The starting design was an 87-residue helical minibinder aimed at a bifunctional NMN adenylyltransferase/Nudix hydrolase from Bacteroidota, possibly just one domain of it. All structures and binding effects here were computed, not measured.

Target: MTYSYKYPRPAVTVDIMLFTNETDPKVLLIERKNPPFQGNWAFPGGFIEPDETLEDAAKRELKEETGMMIHNLEQFKTYSEPNRDPRGRTISTVFYAKITPDLASRVSAGDDAAKADWFLLEKLPDLAFDHQKIINEAKINKIFK

Starting design: SLREDIDEAIEALRKKYRKKLKKSPAKRKKAEALLRELRRELRRLLRRGKVGQLAFIINQARFFAAGKIKDAKDFEFLEILLGFADR

A model of the two together, with the target as the first chain:
């Protein structure tokens, strides 16, 4: 199924907050290799494909970017502020899950096809886009400890 | 085909940048390098089946080349497109 448009449309994307379920929780982040925000870190995520639900896209993106197969992703919130992305108009639905530290170690054990790493929530690197706002809101809503 | 759409979008951008940067050979050379990188990344998206992401970037390139998107300094728009390919 393909769609054709006469005029530009916003990009629709998903992002995933993947947390460890432990006393000092961590979040999985991907380093951006290109501007804008080159060298900053972002949640795993990407564009929806034409035949996917948002949930389908989140599962696929997480697997593609990190090798993680997480079946019970939950929708957190949709972020649609007009200027959240300096590249253009983007709308992103953010999903989350908590996983055990044992499962989290599978990401860091040898999958370096993407620059993914775990960061302590109390000591985050510089984040891209509005991702610091998103993680702050997740904290307020008690999505993680 | 989407492969042909990639090549056409890259050529439209190349034509745009030759005109936009006509007084700066150094900047034109940088733009050419970025166009080669962009073509490679779009072909990677095609091989990975990222049709939605690819189509979005192709359309942005077409609209920019046609003057339907807000102009950006120098080759900054090419860096923006590469950023979309990175997501």
């Amino acid at each position: 199924m393909t769609y054709s448009y006469k005029y530009p449309r916003p990009a629709v994307t998903v992002d995933i907050m993947l947390f460890t379920n432990e006393t000092d929780p961590k979040v999985l982040l991907i380093e951006r290799k290109n501007p804008p925000f080159q060298g900053n870190w972002a949640f795993p995520g990407g564009f929806i494909e034409p035949d996917e639900t948002l949930e389908d896209a989140a599962k696929r993106e997480l697997k593609e970017e990190t090798g993680m197969m997480i079946h019970n992703l939950e929708q957190f919130k949709t972020y649609s502020e007009p200027n959240r992305d300096p590249r253009g108009r983007t709308i992103s639905t953010v999903f989350y899950a908590k996983i055990t530290p044992d499962l989290a170690s599978r990401v860091s054990a040898g999958d370096d096809a993407a620059k993914a790493d775990w960061f302590l929530l109390e000591k985050l690197p510089d984040l891209a886009f509005d991702h610091q706002k998103i993680i702050n809101e997740a904290k307020i809503n008690k999505i993680f400890k | 085909s989407l492969r042909e759409d990639i090549d056409e979008a890259i050529e439209a951008l190349r034509k745009k940048y030759r005109k936009k940067l006509k007084k700066s050979p150094a900047k034109r050379k940088k733009a050419e390098a970025l166009l080669r990188e962009l073509r490679r990344e779009l072909r990677r998206l095609l091989r990975r089946g990222k049709v939605g992401q690819l189509a979005f970037i192709i359309n942005q390139a077409r609209f920019f080349a046609a003057g339907k998107i807000k102009d950006a300094k120098d080759f900054e728009f090419l860096e923006i497109l590469l950023g979309f390919a990175d997501r």

The binder met the target mainly through its third and fourth helices. Helix 3 hydrogen-bonded to target E49 through the backbone and laid F56 against target A11 and F47, and F63 against target Y7 and P8. From helix 4, I80 and F84 leaned on target R87. The binder's last residue, also an R87, formed a salt bridge with target D15.

Each trial mutated the best binder so far, called the reference.

## Trial 1: positions 80, 82 and 84

With I to Q at position 80, L to Y at 82 and F to E at 84, the complex was likely looser than with the reference, and no reliable pose emerged. I80 had touched target R87, and F84 had covered target F47, R87 and T90, while L82 had no regular partner. Making a greasy patch polar may have hurt, though the mutations cannot be separated.

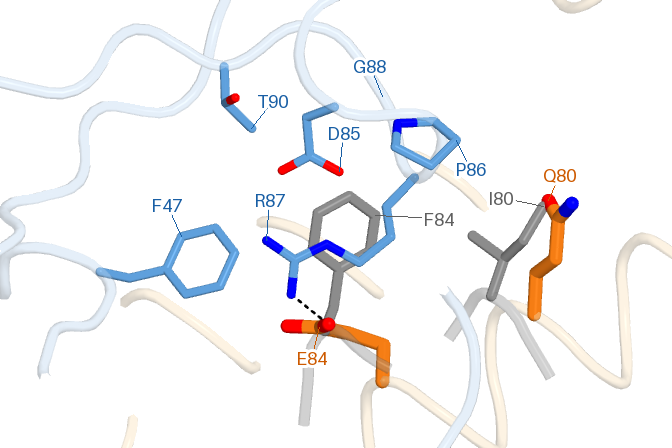
F to E at 84 and I to Q at 80 near target F47, R87 and T90, with old side chains gray, new ones orange and target residues blue. In every panel, a dashed line is a polar contact in that particular model; only those that persist from model to model count as bonds in the text.

## Trial 2: position 63

The variant with F to A at position 63 was a weaker predicted binder than the reference and could not be placed with confidence. The helix 3 ring had rested against target Y7 and P8, a surface that a methyl group is probably too small to cover.

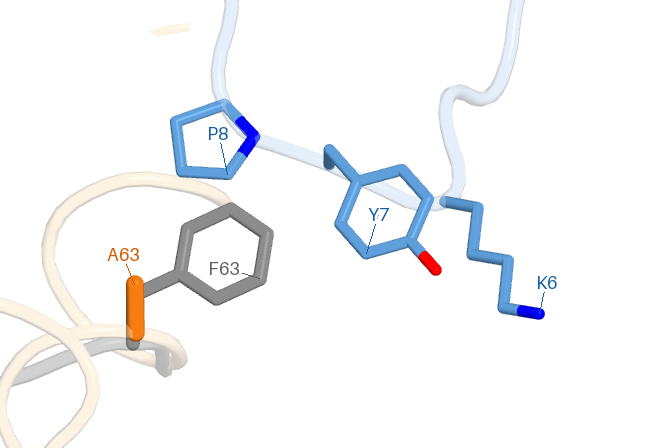
F to A at 63 beside target K6, Y7 and P8.

## Trial 3: position 80

With I to F at position 80, affinity was expected to increase. The ring kept the contact with target R87 and added P86, plausibly because a broad, flat side chain covers this loop better. Binder F84 also reached target G88, although binder R87 let go of target T13. This became the reference.

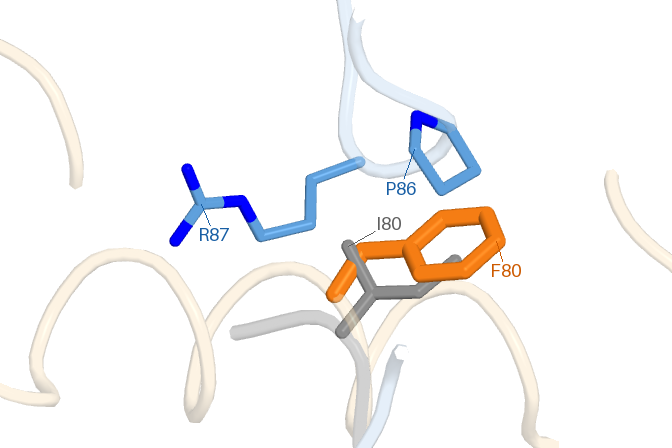
I to F at 80 beside target P86 and R87.

## Trial 4: position 87

Per the model, R to F at position 87 probably boosted affinity. The terminal arginine had formed salt bridges with target D15 and E65 and a hydrogen bond to the G45 backbone. Phenylalanine instead settled against target T13, G46, F47 and R87. Burying a ring apparently outweighed the ion pairs, which are costly to strip of water. The mutation was kept.

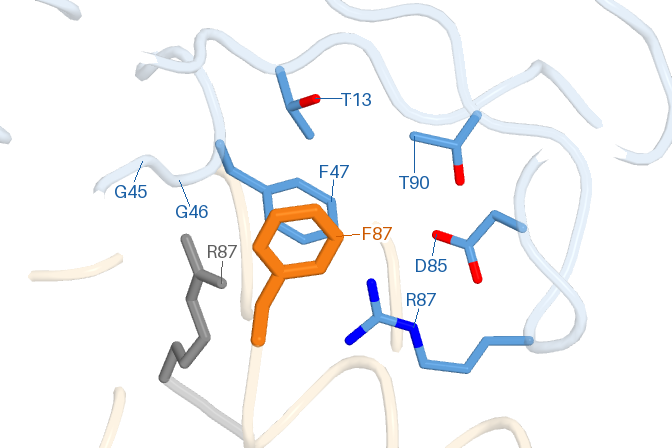
R to F at 87 near target T13, G46, F47 and R87, with the old binder laid onto the new pose.

## Trial 5: position 84

After F to L at position 84, predicted affinity was far lower, and the pose became uncertain. F84 had lain against target F47, R87 and G88. Leucine is also hydrophobic, so this site seems to need the ring's size or flat shape as well.

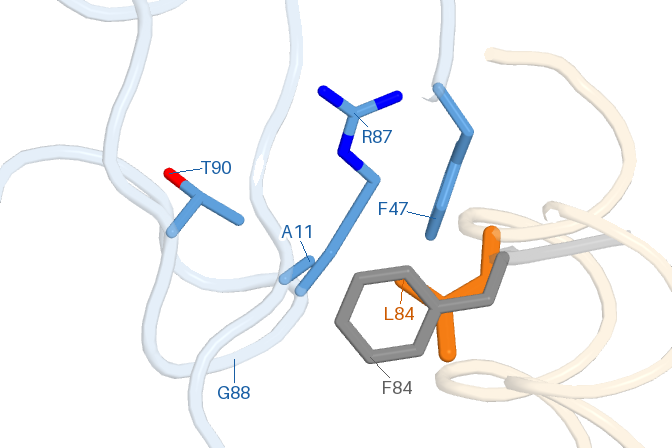
F to L at 84 near target F47, R87 and G88.

## Trial 6: positions 50, 52 and 84

The complex bearing K to N at position 50, G to T at 52 and F to D at 84 was likely far looser than the reference complex, with no dependable pose. K50 had paired with target E64, and G52 had made a backbone hydrogen bond to target E49. Given trial 5, losing the F84 ring could be explanation enough.

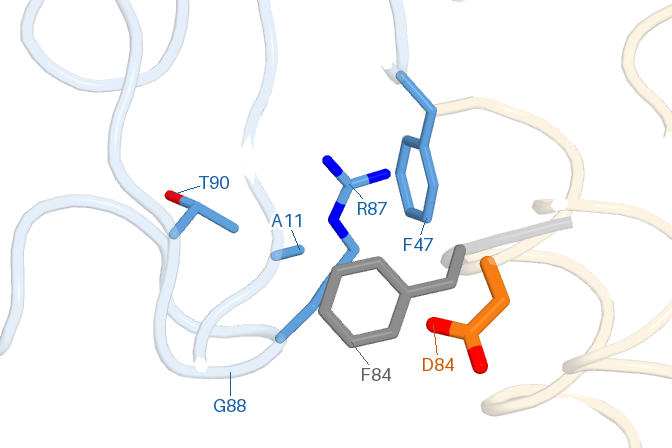
F to D at 84 near target F47, R87 and G88.

## Trial 7: positions 71 and 75

The variant with D to P at position 71 and F to Y at 75 was a stronger predicted binder than the reference. Neither loop position consistently touched the target before or after, so contacts do not explain the gain. Proline may have stiffened the loop, but that is a guess. Both mutations were carried forward.

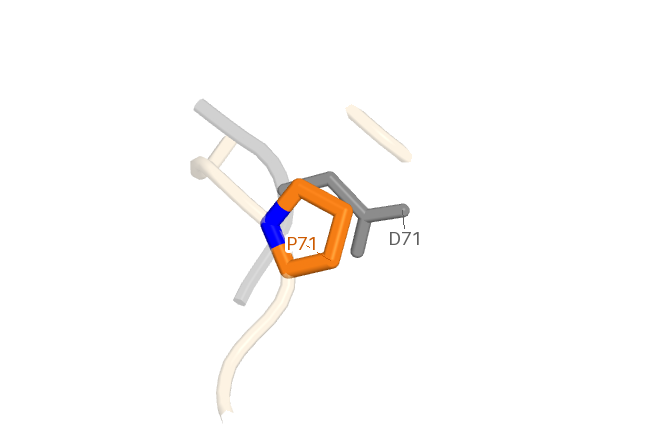
D to P at 71, with no target residue close enough to draw.

## Trial 8: positions 83, 86 and 87

With G to V at position 83, D to W at 86 and F to W at 87, affinity was expected to fall sharply, and no trustworthy pose was found. G83 had hydrogen-bonded to target R87 through the backbone, D86 had bonded to target N34, and F87 had nestled by target G45, G46 and F47. Each replacement was bulkier, so crowding is a plausible cause.

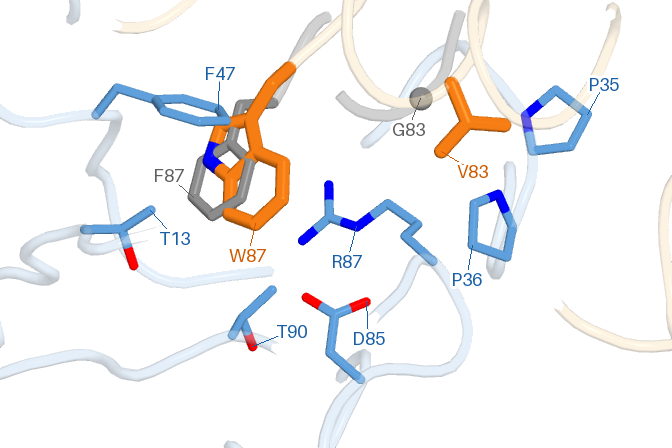
F to W at 87 and G to V at 83 near target T13, F47 and R87.

## Trial 9: positions 46, 55 and 56

Per the model, L to A at position 46, A to D at 55 and F to Y at 56 probably raised affinity. Position 46 stayed out of the interface. On helix 3, D55 gained hydrogen bonds to target Y5 and the Y3 backbone, while Y56 kept target A11 and F47 and added P10. Binder L2 and D5 also met the target's N-terminus. The wider footprint may explain the gain, and all three mutations were kept.

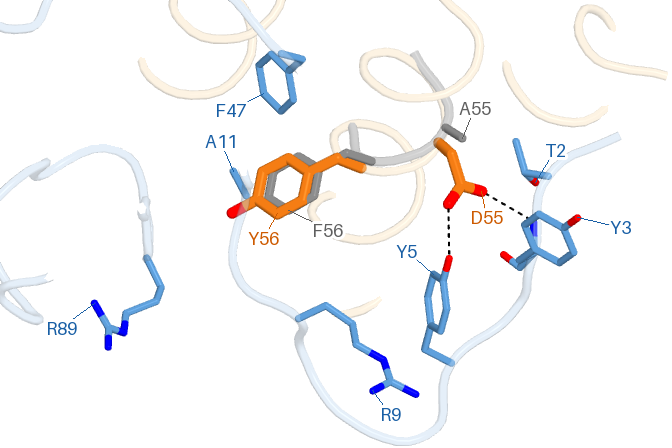
F to Y at 56 and A to D at 55 near target Y3, Y5, A11 and F47.

## Trial 10: position 83

After G to R at position 83, computed affinity was much lower. The arginine touched target R87, but the backbone hydrogen bond to that residue disappeared. Glycine probably lets helix 4 approach closely, whereas arginine adds bulk and sets one positive charge beside another.

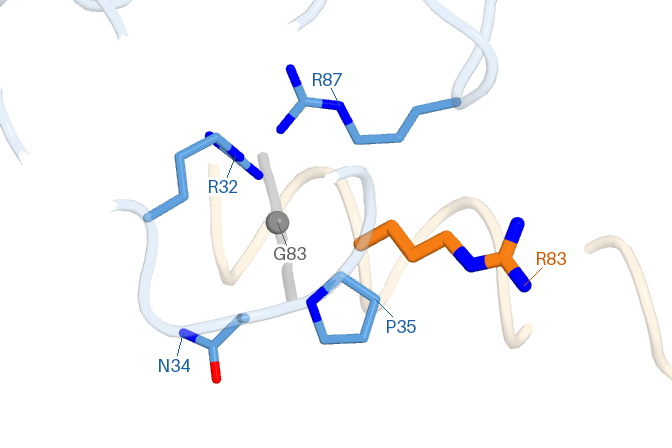
G to R at 83 near target R32, N34 and R87.

## Trial 11: positions 52, 60 and 87

With G to Y at position 52, Q to N at 60 and F to M at 87, the complex was likely no tighter or looser than with the reference. Y52 kept the backbone bond to target E49 and spread over I48 to P50, while N60 lost a faint contact with target P8 and R9. M87 held target T13, G46 and F47 but not G45 or R87. Gains and losses may have cancelled, and the reference stood.

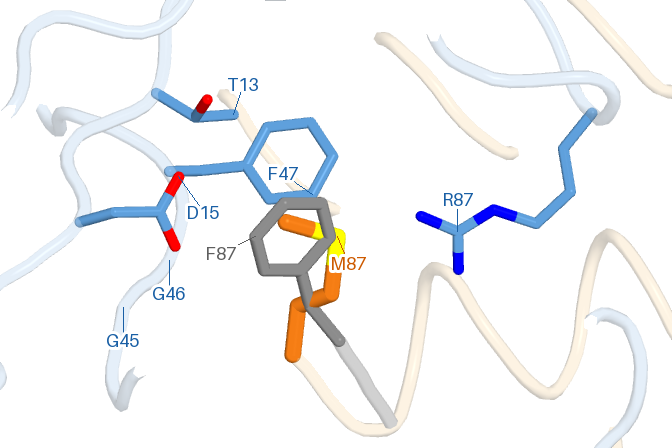
F to M at 87 near target T13, G46 and F47.

## Trial 12: positions 41, 59 and 64

The variant with E to S at position 41, N to D at 59 and F to A at 64 was predicted to bind more strongly than the reference. On helix 3, position 59 traded contacts with target Y3 and Y5 for a salt bridge to R9, which binder Y56 now also touched. Binder L2 and D5 left the target's N-terminus. The charge pair is a tempting explanation, but positions 41 and 64, both outside the interface, may have contributed. All three went forward.

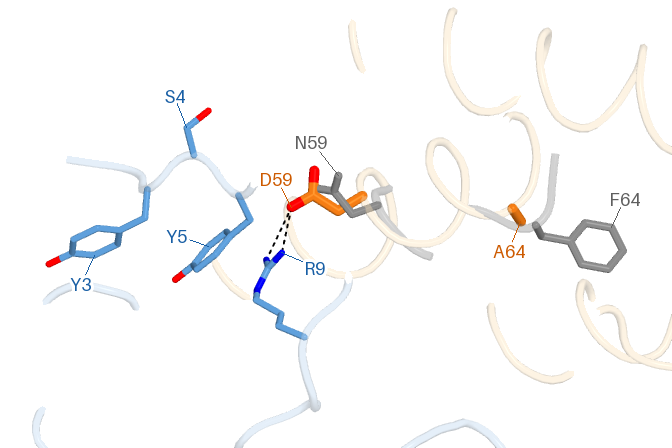
N to D at 59 and F to A at 64, with target Y3, Y5 and R9.

## Trial 13: positions 63 and 68

With F to L at position 63 and K to H at 68, affinity was expected to decrease. F63 had spanned target K6, Y7 and P8, whereas leucine reached only P8. Position 68 grazed P8 either way. As in trial 2, a smaller side chain at 63 seemed costly, even though binder D55 gained a salt bridge with target R9.

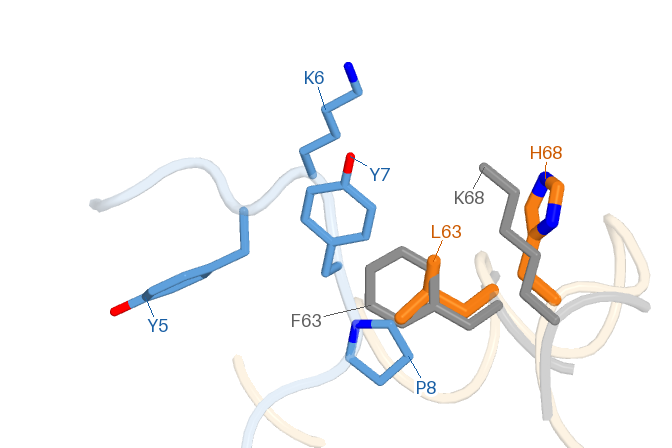
F to L at 63 and K to H at 68 beside target K6, Y7 and P8.

## Trial 14: positions 56, 59 and 63

Per the model, Y to R at position 56, D to Q at 59 and F to Y at 63 probably lowered affinity greatly, leaving no credible pose. Y56 had lined target R9 to A11 and F47, D59 had paired with R9, and F63 had covered target K6 to P8. Removing an acid and adding a positive charge near R9 may have caused repulsion. The tyrosine at 63 cannot be judged separately.

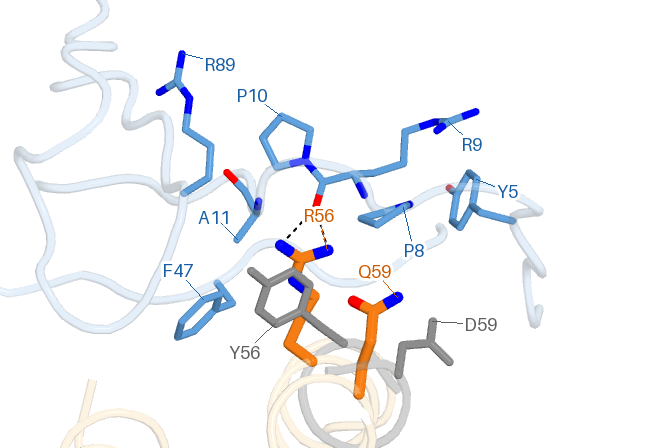
Y to R at 56 and D to Q at 59 near target R9, A11 and F47.

## Trial 15: positions 63 and 80

After F to L at position 63 and F to A at 80, predicted affinity was lower. This time L63 retained target K6, Y7 and P8, so any penalty there may reflect fit more than reach. A80 kept target R87 but lost P86, the contact gained in trial 3. Hydrogen bonds from the binder's tail to target N34 and R32 also vanished.

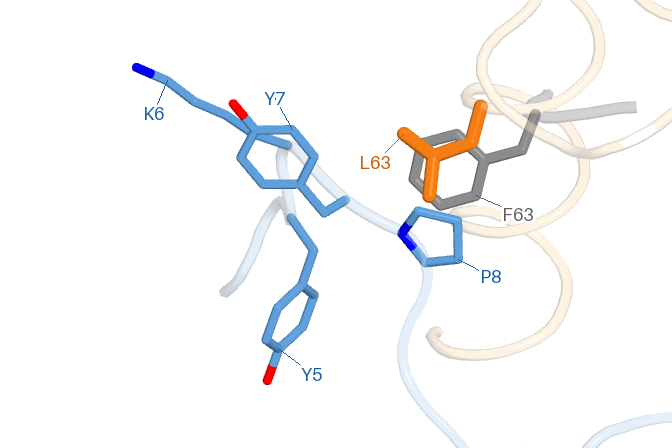
F to L at 63 beside target K6, Y7 and P8.

## Trial 16: positions 56, 69 and 84

The complex bearing Y to D at position 56, I to L at 69 and F to M at 84 was likely far looser than the reference complex. D56 formed a salt bridge with target R9 but abandoned P10, A11 and F47. L69 met target P8 more fully, while M84 held only target F47. The binder shifted, losing backbone bonds at V51 and G83. The new contacts apparently could not replace the two rings.

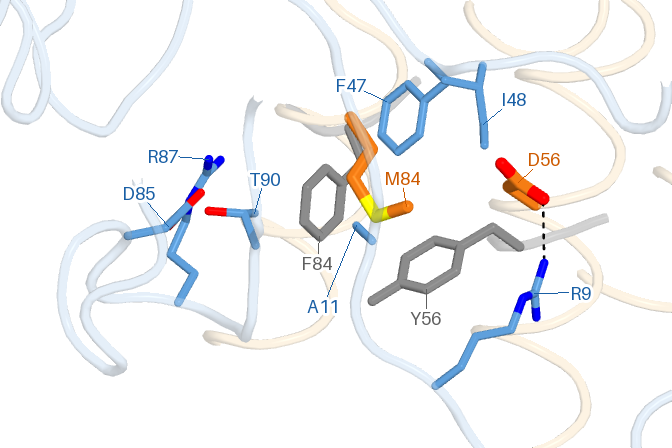
Y to D at 56 and F to M at 84 near target R9, A11 and F47.

## Trial 17: positions 53 and 56

The variant with Q to I at position 53 and Y to E at 56 was a much weaker predicted binder than the reference and had no convincing pose. Q53 had touched target F47 and made a backbone bond to E49. Y56 had bonded to the backbone of target R9 and covered A11 and F47, a nonpolar patch that probably suits a carboxylate poorly.

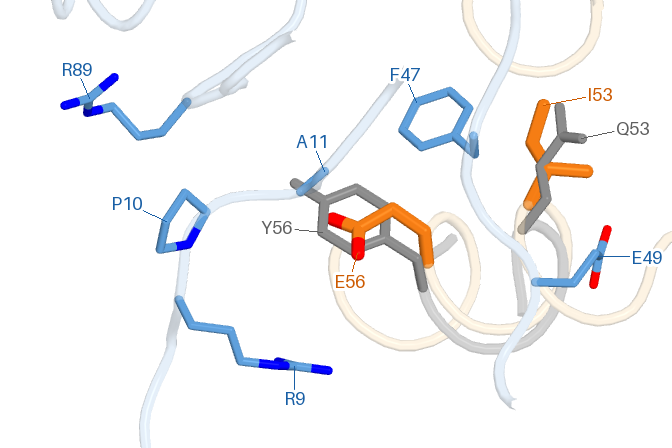
Y to E at 56 and Q to I at 53 near target R9, F47 and E49.

## What this target wants

The best design came from trial 12 and combined the mutations of trials 3, 4, 7, 9 and 12. It had a confidently modelled interface and was predicted to bind far better than the start.

Final design: SLREDIDEAIEALRKKYRKKLKKSPAKRKKAEALLRELRRSLRRLARRGKVGQLDYIIDQARFAAAGKIKPAKDYEFLEFLLGFADF

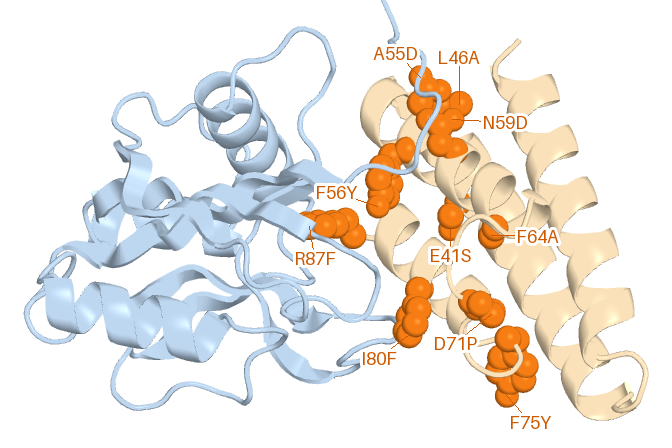
The final complex, with the target pale blue, the binder pale orange and side chains that differ from the start as orange spheres.

The predictions favored aromatic side chains around target F47 and R87: phenylalanine at binder positions 80, 84 and 87, and tyrosine or phenylalanine at 56. Methionine at 87 was tolerated in one combination. They also favored phenylalanine at 63 against target K6 to P8, and glycine at 83, preserving the backbone bond to target R87. Aspartate at 59 paired with target R9, though its benefit was never isolated. Binder residues 51 to 53 held target E49 through backbone hydrogen bonds.

The predictions argued against replacing F84, even with leucine, shrinking F63 or enlarging G83. Every combination that put a charge at 56 also fared badly.